Mutations in a minibinder against the transcriptional regulator BlaI

The target was BlaI from Actinomycetota, possibly a single domain of it: MRRMNGLGDLERAVMDTLWASPTPQTVRQVHEALSRDRSLAYTTVMTVLQRLAKKNLVTQIRDDRAHKYVPTHPREDLVASLMVDALSEADAPGSRHAALVSFVGRVGADEAEALRNALDELEAARGSSDTR

The starting binder had 75 residues: SRLSLEQFERFLELLKERKPEHEAEFKEVLDFFKEKIKKAKSAEEKDDYMVYLFEYFEPFVADNGLEDIAEEVRN

In silico complex, binder last:
């Protein structure tokens, strides 16, 4: 099953570097970070960043001196996408609901509270929009 | 300030003549970008590759003590 976000090893390493970085990164900065652990050509890192930009996983910030890259979405969005994909494995009416109930029963108290708060915020936003 | 491809070519020639221990690395990078620029479909894409090449160039010059050669090709 190839449901691991569709990223190759080096693509994942680049994304991890960008997610760990508090500021937009140049090709050189990503290359330096990754070269601590492995021998990599500068042009290989540049090519991977361009491919990730084509996939909309990174966003290029154009600059006359050196383009910079940020993750298009936080790491949490990738995780959420994987969770939704896993939920879509439910193929019968009502089985998505049962999978969600089972999931909630397995999370810790902190995650359950976070879910409840997120649902409350979502319903508040929908109610405000609907009453207008 | 950024260099043109012609200035980068001249830099490579001076490396070959004066600092041949650095030629192989720079030639590999320059050849890669020349090929990408040759295949580029727009002026914006060509400019992006020129920016990447310059981003590589600055620390390459500084790390290897090549400032005299770099300044020479600017003139």
């Amino acid at each position: 099953m190839r449901r691991m976000n569709g990223l190759g090893d080096l693509e994942r390493a680049v994304m991890d570097t960008l997610w760990a970085s508090p500021t937009p990164q140049t090709v050189r900065q990503v290359h330096e970070a990754l070269s601590r652990d492995r021998s990599l050509a500068y042009t290989t890192v540049m090519t991977v960043l361009q491919r990730l930009a084509k996939k909309n996983l990174v966003t290029q910030i154009r600059d006359d001196r050196a383009h910079k890259y940020v993750p298009t979405h936080p790491r949490e969005d990738l995780v959420a996408s994987l969770m939704v994909d896993a939920l879509s494995e439910a193929d019968a009416p009502g089985s998505r609901h049962a999978a969600l109930v089972s999931f909630v029963g397995r999370v810790g108290a902190d995650e359950a509270e976070a879910l409840r708060n997120a649902l409350d915020e979502l319903e508040a936003a929908r109610g405000s929009s609907d009453t207008r | 300030s950024r260099l043109s491809l012609e200035q980068f070519e001249r830099f490579l020639e001076l490396l070959k003549e004066r600092k041949p221990e650095h030629e192989a690395e720079f030639k590999e990078v320059l050849d890669f970008f020349k090929e990408k620029i040759k295949k580029a479909k727009s002026a914006e894409e060509k400019d992006d590759y020129m920016v990447y090449l310059f981003e590589y160039f600055e620390p390459f010059v500084a790390d290897n003590g090549l400032e005299d050669i770099a300044e020479e090709v600017r003139n």

The site combined helical target residues (Val27, Arg28, Tyr42, Thr43, Met46, Gln50), strand residues Gln60 and Tyr69, and loop residues Thr26 and Arg62 through His67. The binder met it mainly with helix 3, assisted by Phe32 and Phe33 of helix 2. All structures and changes in binding were computed, and none was checked by experiment. Each trial began from the best design so far, called the template.

In trial 1, the variant with methionine in place of Val51 and histidine in place of Glu55 was predicted to bind less tightly than the template. On helix 3, Val51 had rested against target Asp64, Ala66 and His67, while Glu55 had hydrogen-bonded to target Thr26, Tyr42 and the backbone of Val27 and Arg28. Histidine probably could not reproduce that carboxylate network, but the variant had no reliable placement and neither mutation could be blamed alone.

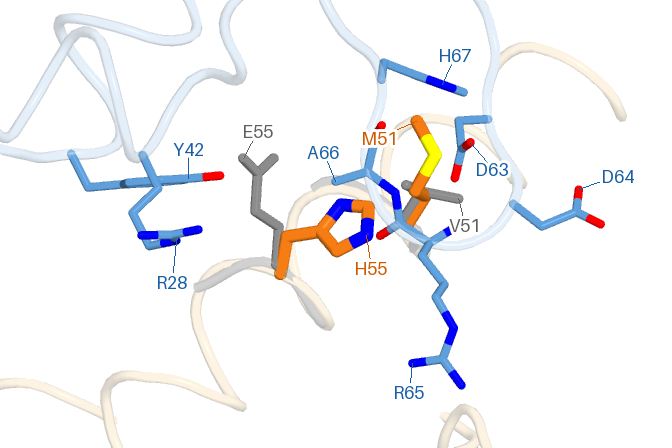
Binder Met51 and His55 (orange, old side chains gray) are overlaid on the earlier pose beside target residues (blue) including Arg28, Tyr42 and His67. Throughout, dashed lines are the polar contacts of just the one model drawn; the description keeps to bonds found in a majority of the models.

In trial 2, with tryptophan in place of Val51 and valine in place of Tyr52, the modelled binder held the target less firmly. Tyr52 had lain against target Val27, Met46, Gln50, His67 and Tyr69, and hydrogen-bonded to Gln60 and Tyr69. Valine may have underfilled that space, or tryptophan crowded the neighboring loop; the new arrangement was too uncertain to tell.

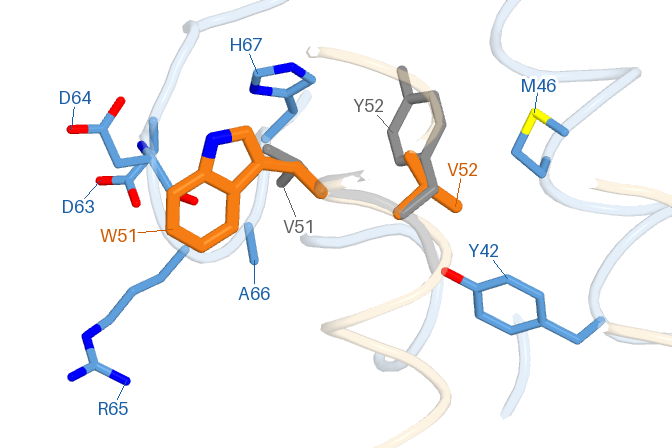
Binder Trp51 and Val52 are overlaid on the earlier pose near target Met46, Asp64, Ala66 and His67.

Once trial 3 put glutamate in place of Ala43, predicted binding became tighter. Neither residue at this helix 3 position made steady contact with the target, so the contacts did not explain the gain. Glu43 entered the template.

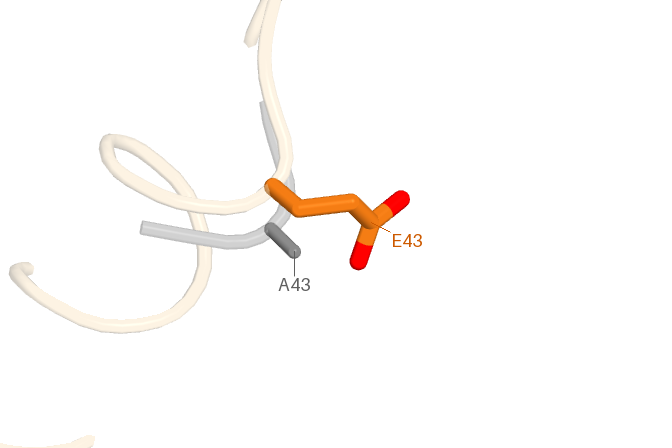
Glutamate replaces binder Ala43, with no target residue near enough to draw.

For trial 4, calculations indicated that asparagine in place of Glu55 with valine in place of Tyr56 disfavored complex formation. Glu55 had supplied its hydrogen-bond network, and Tyr56 had leaned on target Tyr42. No dependable pose emerged. The shorter, neutral amide and the lost aromatic ring were both plausible causes.

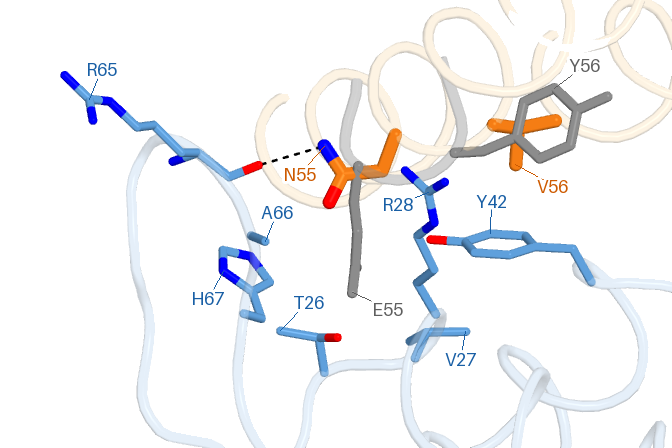
Binder Asn55 and Val56 appear with target Thr26, Val27, Arg28 and Tyr42.

Introducing phenylalanine in place of Tyr52 in trial 5 gave a large decline in predicted binding. The mutation kept the ring that had touched target Val27, Met46 and His67, but removed the hydroxyl available to Gln60 and Tyr69. Those hydrogen bonds may have mattered in this template, although the variant could not be positioned well enough to establish that.

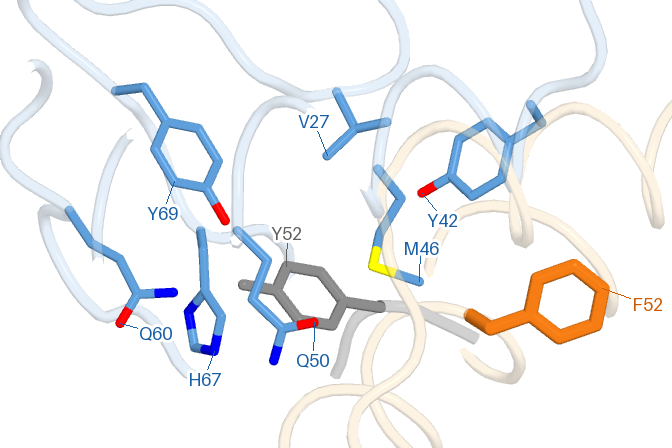
Binder Phe52 is overlaid on the earlier pose among target Val27, Met46, Gln60, His67 and Tyr69.

The trial 6 variant, with asparagine in place of Phe32, was expected to bind less tightly than the template. From helix 2, Phe32 had covered target Thr43 and Met46. The new contacts were unresolved, but a small polar amide seemed a poor partner for the threonine methyl group and the nonpolar methionine.

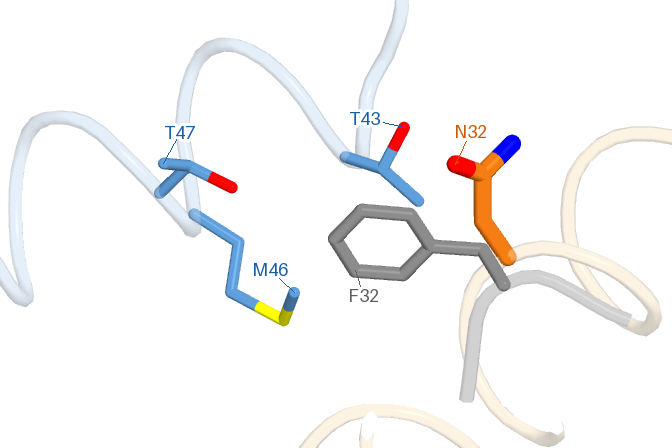
Asparagine replaces binder Phe32 beside target Thr43, Met46 and Thr47.

With tyrosine in place of its Glu67 in trial 7, the binder was predicted to hold the target more firmly. This helix 4 position had no lasting target contact before or after. Elsewhere, binder Glu55 gained packing against target Tyr42, and binder Glu58 lost its salt bridge to target Arg65. The benefit was presumably indirect, and Tyr67 was carried forward.

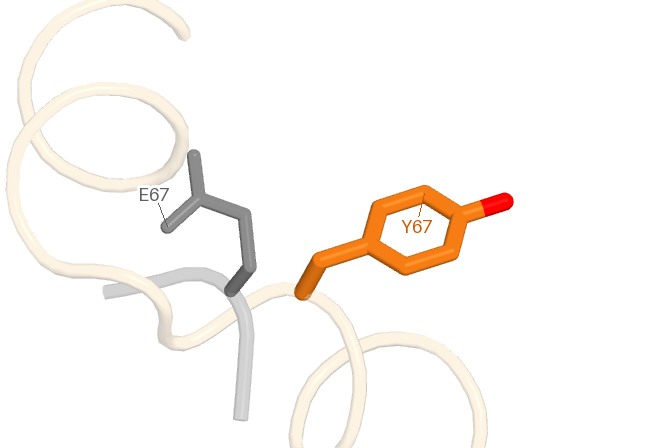
Tyrosine replaces binder Glu67, with the old binder overlaid on the new pose and no target residue in range.

Once trial 8 put asparagine in place of Lys39, the design became a much weaker binder in the calculations. Lys39, in helix 2, had made no steady target contact, and the variant found no convincing pose. Contacts offered no explanation, though asparagine's low helix propensity might have contributed.

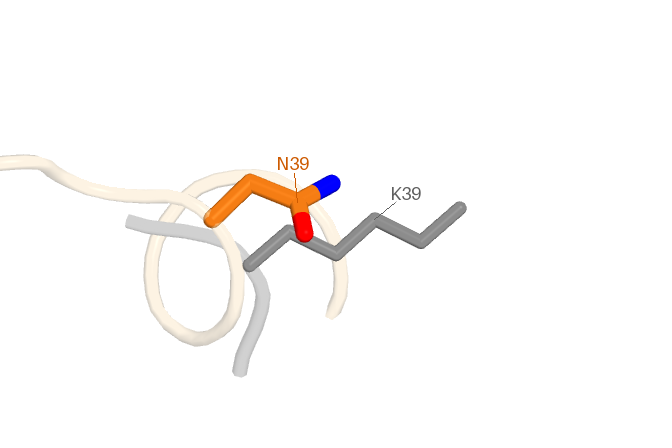
Asparagine replaces binder Lys39, with no target residue close enough to show.

In trial 9, calculations indicated that methionine in place of Asp48 strongly disfavored complex formation. On helix 3, Asp48 had formed a salt bridge with target Arg62 and had both touched and hydrogen-bonded to target His67. Methionine carries no charge and hydrogen-bonds poorly, which probably explained why no well-defined complex emerged.

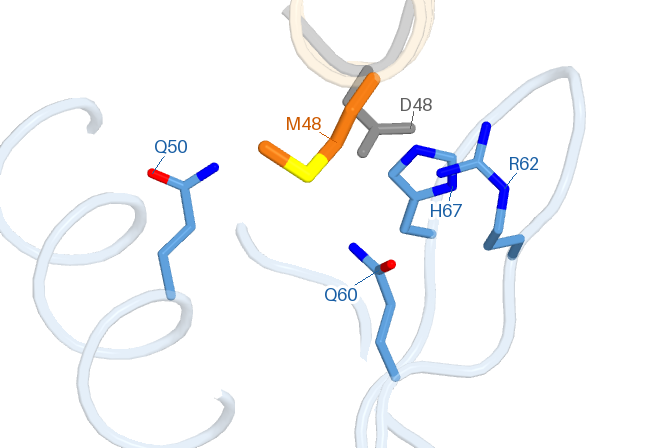
Binder Met48 is overlaid on the earlier pose near target Gln60, Arg62 and His67.

Introducing leucine in place of Phe8 and asparagine in place of Asp47 in trial 10 brought a decline in computed binding. Position 8, in helix 1, had no steady target contact with either side chain. Asp47 had only grazed target Arg62, and Asn47 lost that contact, while binder Arg2 gained a hydrogen bond to the backbone of target Arg65. Weaker charge attraction or altered packing within the binder could have been responsible.

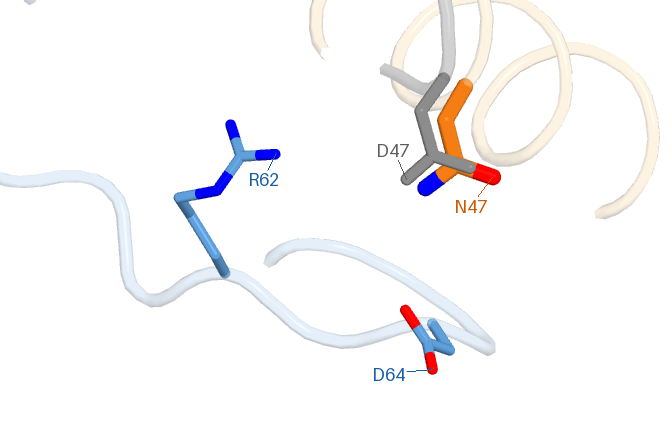
Asparagine replaces binder Asp47 near target Arg62 and Asp64.

The trial 11 variant, with asparagine in place of Asp48, was predicted to bind far less tightly than the template. Its placement against target Arg62 and His67 became uncertain. Because asparagine keeps roughly the size of aspartate and can still hydrogen-bond, the result pointed to a need for the negative charge.

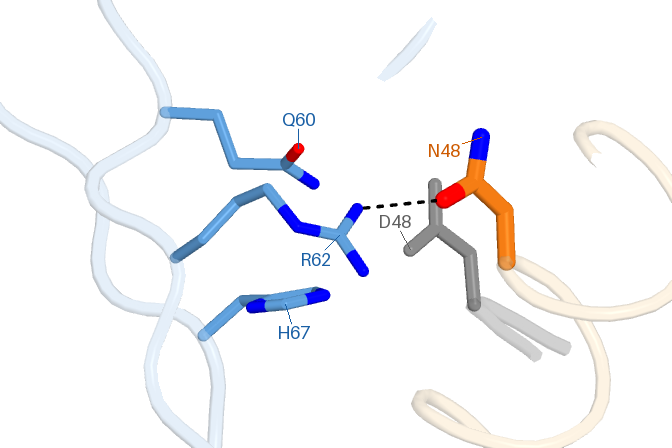
Binder Asn48 appears with target Gln60, Arg62 and His67.

With asparagine in place of Glu55 as the only mutation in trial 12, the modelled binder held the target far less firmly. Asn55 still hydrogen-bonded to target Tyr42 and touched Ala66, and its backbone bonded to Arg28. The bonds to target Thr26 and the Val27 and Arg28 backbone disappeared, as did the contact between binder Tyr49 and target Met46. Glutamate's longer reach and charged tip apparently suited those polar groups better.

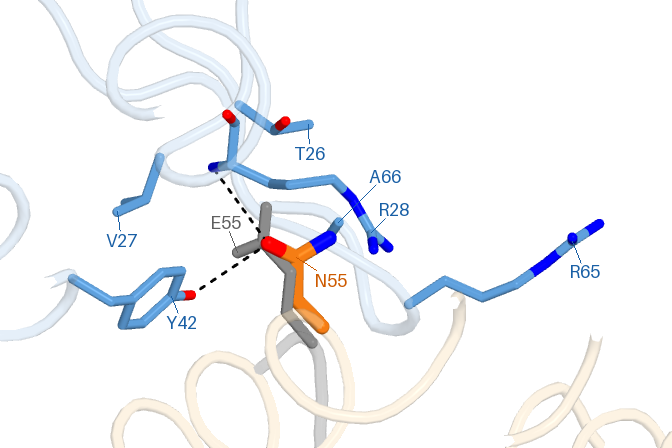
Binder Asn55 appears with target Thr26, Val27, Arg28, Tyr42 and Ala66.

Once trial 13 put glutamine in place of Asp48, predicted binding became much weaker. No trustworthy pose showed what replaced the bonds to target Arg62 and His67. A longer neutral amide fared poorly too, supporting the inference that polarity could not stand in for the salt bridge.

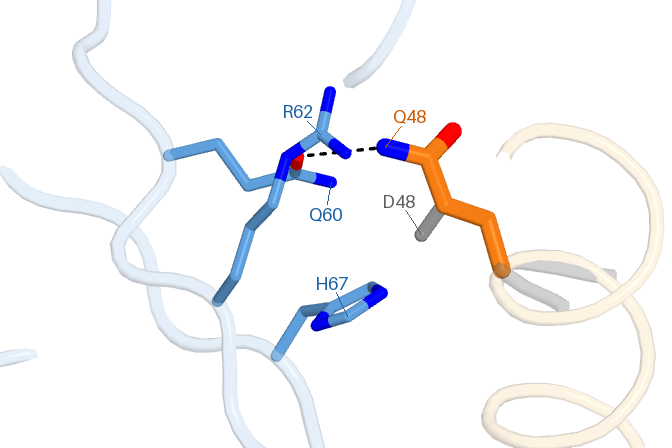
Binder Gln48 appears with target Gln60, Arg62 and His67.

For trial 14, calculations indicated that leucine in place of Tyr52 disfavored complex formation. Leucine still met target Met46 and His67, but lost Val27, the hydrogen bonds to Gln60 and Tyr69, and the backbone bond to Tyr42. Binder Glu55 also lost its bonds to target Thr26 and the Arg28 backbone, and binder Phe33 left target Thr43. The smaller, branched side chain may have changed how the whole helix sat.

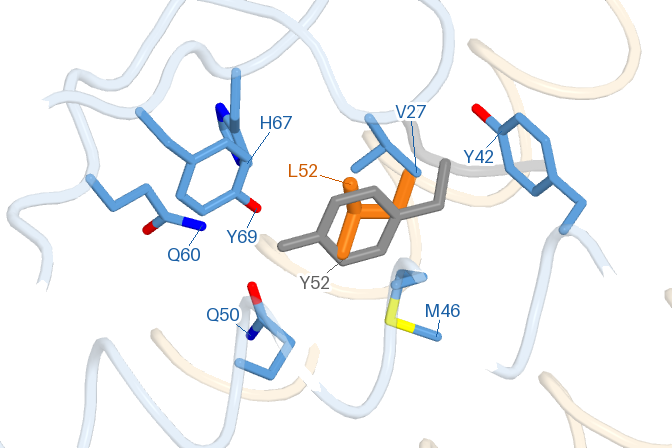
Binder Leu52 appears among target Val27, Tyr42, Met46, His67 and Tyr69.

Introducing asparagine in place of Phe54 and glycine in place of Pro59 in trial 15 gave an improvement in predicted binding. Neither residue at position 54 steadily contacted the target. Pro59 had rested on target Arg28, which Gly59 only brushed, and binder Asp63 came near the like-charged target Glu32. These contacts did not account for the gain. Helix 3 may have adjusted, but neither mutation was tested alone. Both joined the template.

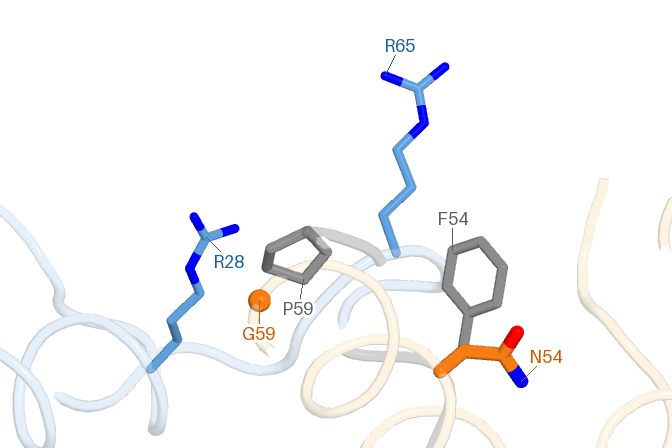
Binder Asn54 and Gly59 appear with target Arg28 and Arg65.

The trial 16 variant, with phenylalanine in place of Tyr52, was expected to bind more tightly than the template. Phe52 gave up the hydrogen bonds to target Gln60 and Tyr69, but kept the backbone bond to Tyr42 and extended its packing from Val27, Met46 and His67 to Gln50 and Tyr69. Binder Asp63 was no longer close to target Glu32, and binder Phe33 lost contact with target Tyr42. Broader packing and less repulsion may have outweighed the losses, and Phe52 was kept. The same mutation had fared very badly in trial 5, before the binder carried Tyr67, Asn54 and Gly59, so its effect seemed to depend on the surrounding sequence.

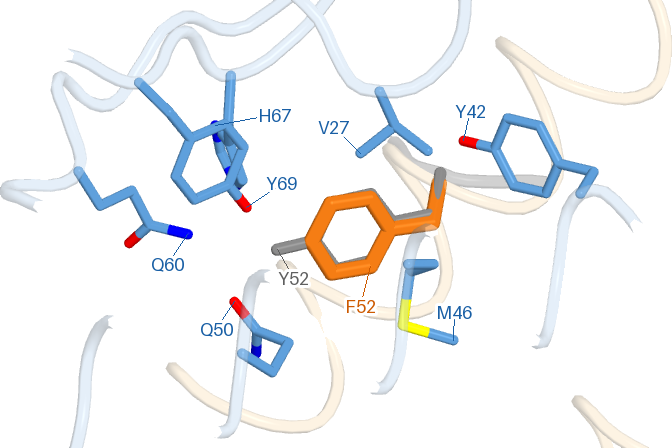
Binder Phe52 appears among target Val27, Met46, Gln50, His67 and Tyr69.

With histidine in place of Asp48 in trial 17, the binder was computed to hold the target far less firmly. Aspartate had still engaged target Arg62 and His67, whereas the variant could not be reliably placed. Histidine is bulkier and, like the other replacements here, lacks the negative charge that arginine appeared to favor.

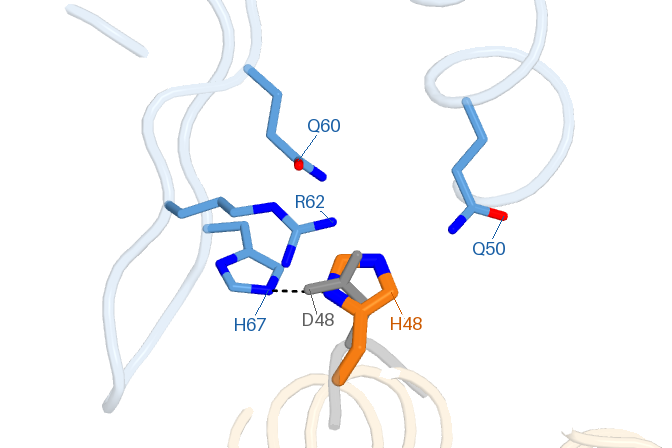
Binder His48 appears with target Gln50, Gln60, Arg62 and His67.

The best design came from trial 16 and carried Glu43, Phe52, Asn54, Gly59 and Tyr67. It was predicted to bind far better than the starting binder, through a confidently modelled interface.

Its sequence was: SRLSLEQFERFLELLKERKPEHEAEFKEVLDFFKEKIKKAKSEEEKDDYMVFLNEYFEGFVADNGLYDIAEEVRN

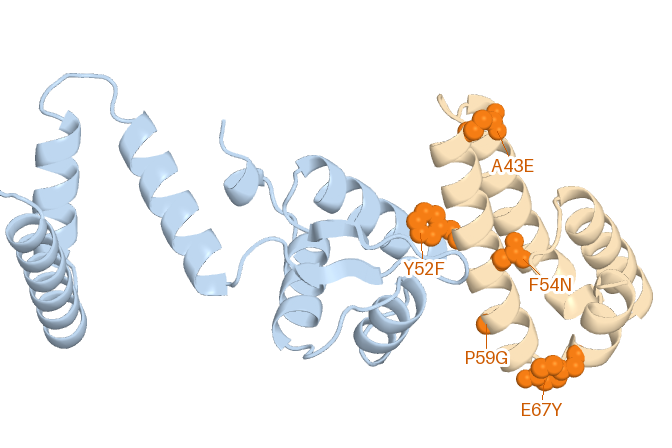
The final complex shows the target in pale blue and the binder in pale orange, with side chains that differ from the start as orange spheres.

Overall, the predictions favored an aromatic residue flanked by two acids along binder helix 3. Asp48 paired with target Arg62 and His67, and Glu55 reached target Thr26, Tyr42 and the Arg28 backbone. Between them, position 52 needed a ring against target Val27, Met46 and His67, with phenylalanine preferred to tyrosine only in the later template. Binder Phe32 provided nonpolar cover for target Thr43 and Met46. Supporting contacts, never tested singly, joined binder Phe33 and Tyr49 to target Met46, binder Val51 to target Ala66 and His67, binder Tyr56 to target Tyr42, and binder Glu44 and Asp47 to target Arg62.

The predictions argued against removing the charge at binder position 48, shortening Glu55 to a neutral amide, making position 52 aliphatic, or placing asparagine at 32 or 39. Most gains came from mutations at the edge of the interface or outside it, with the two acids and the central ring left in place.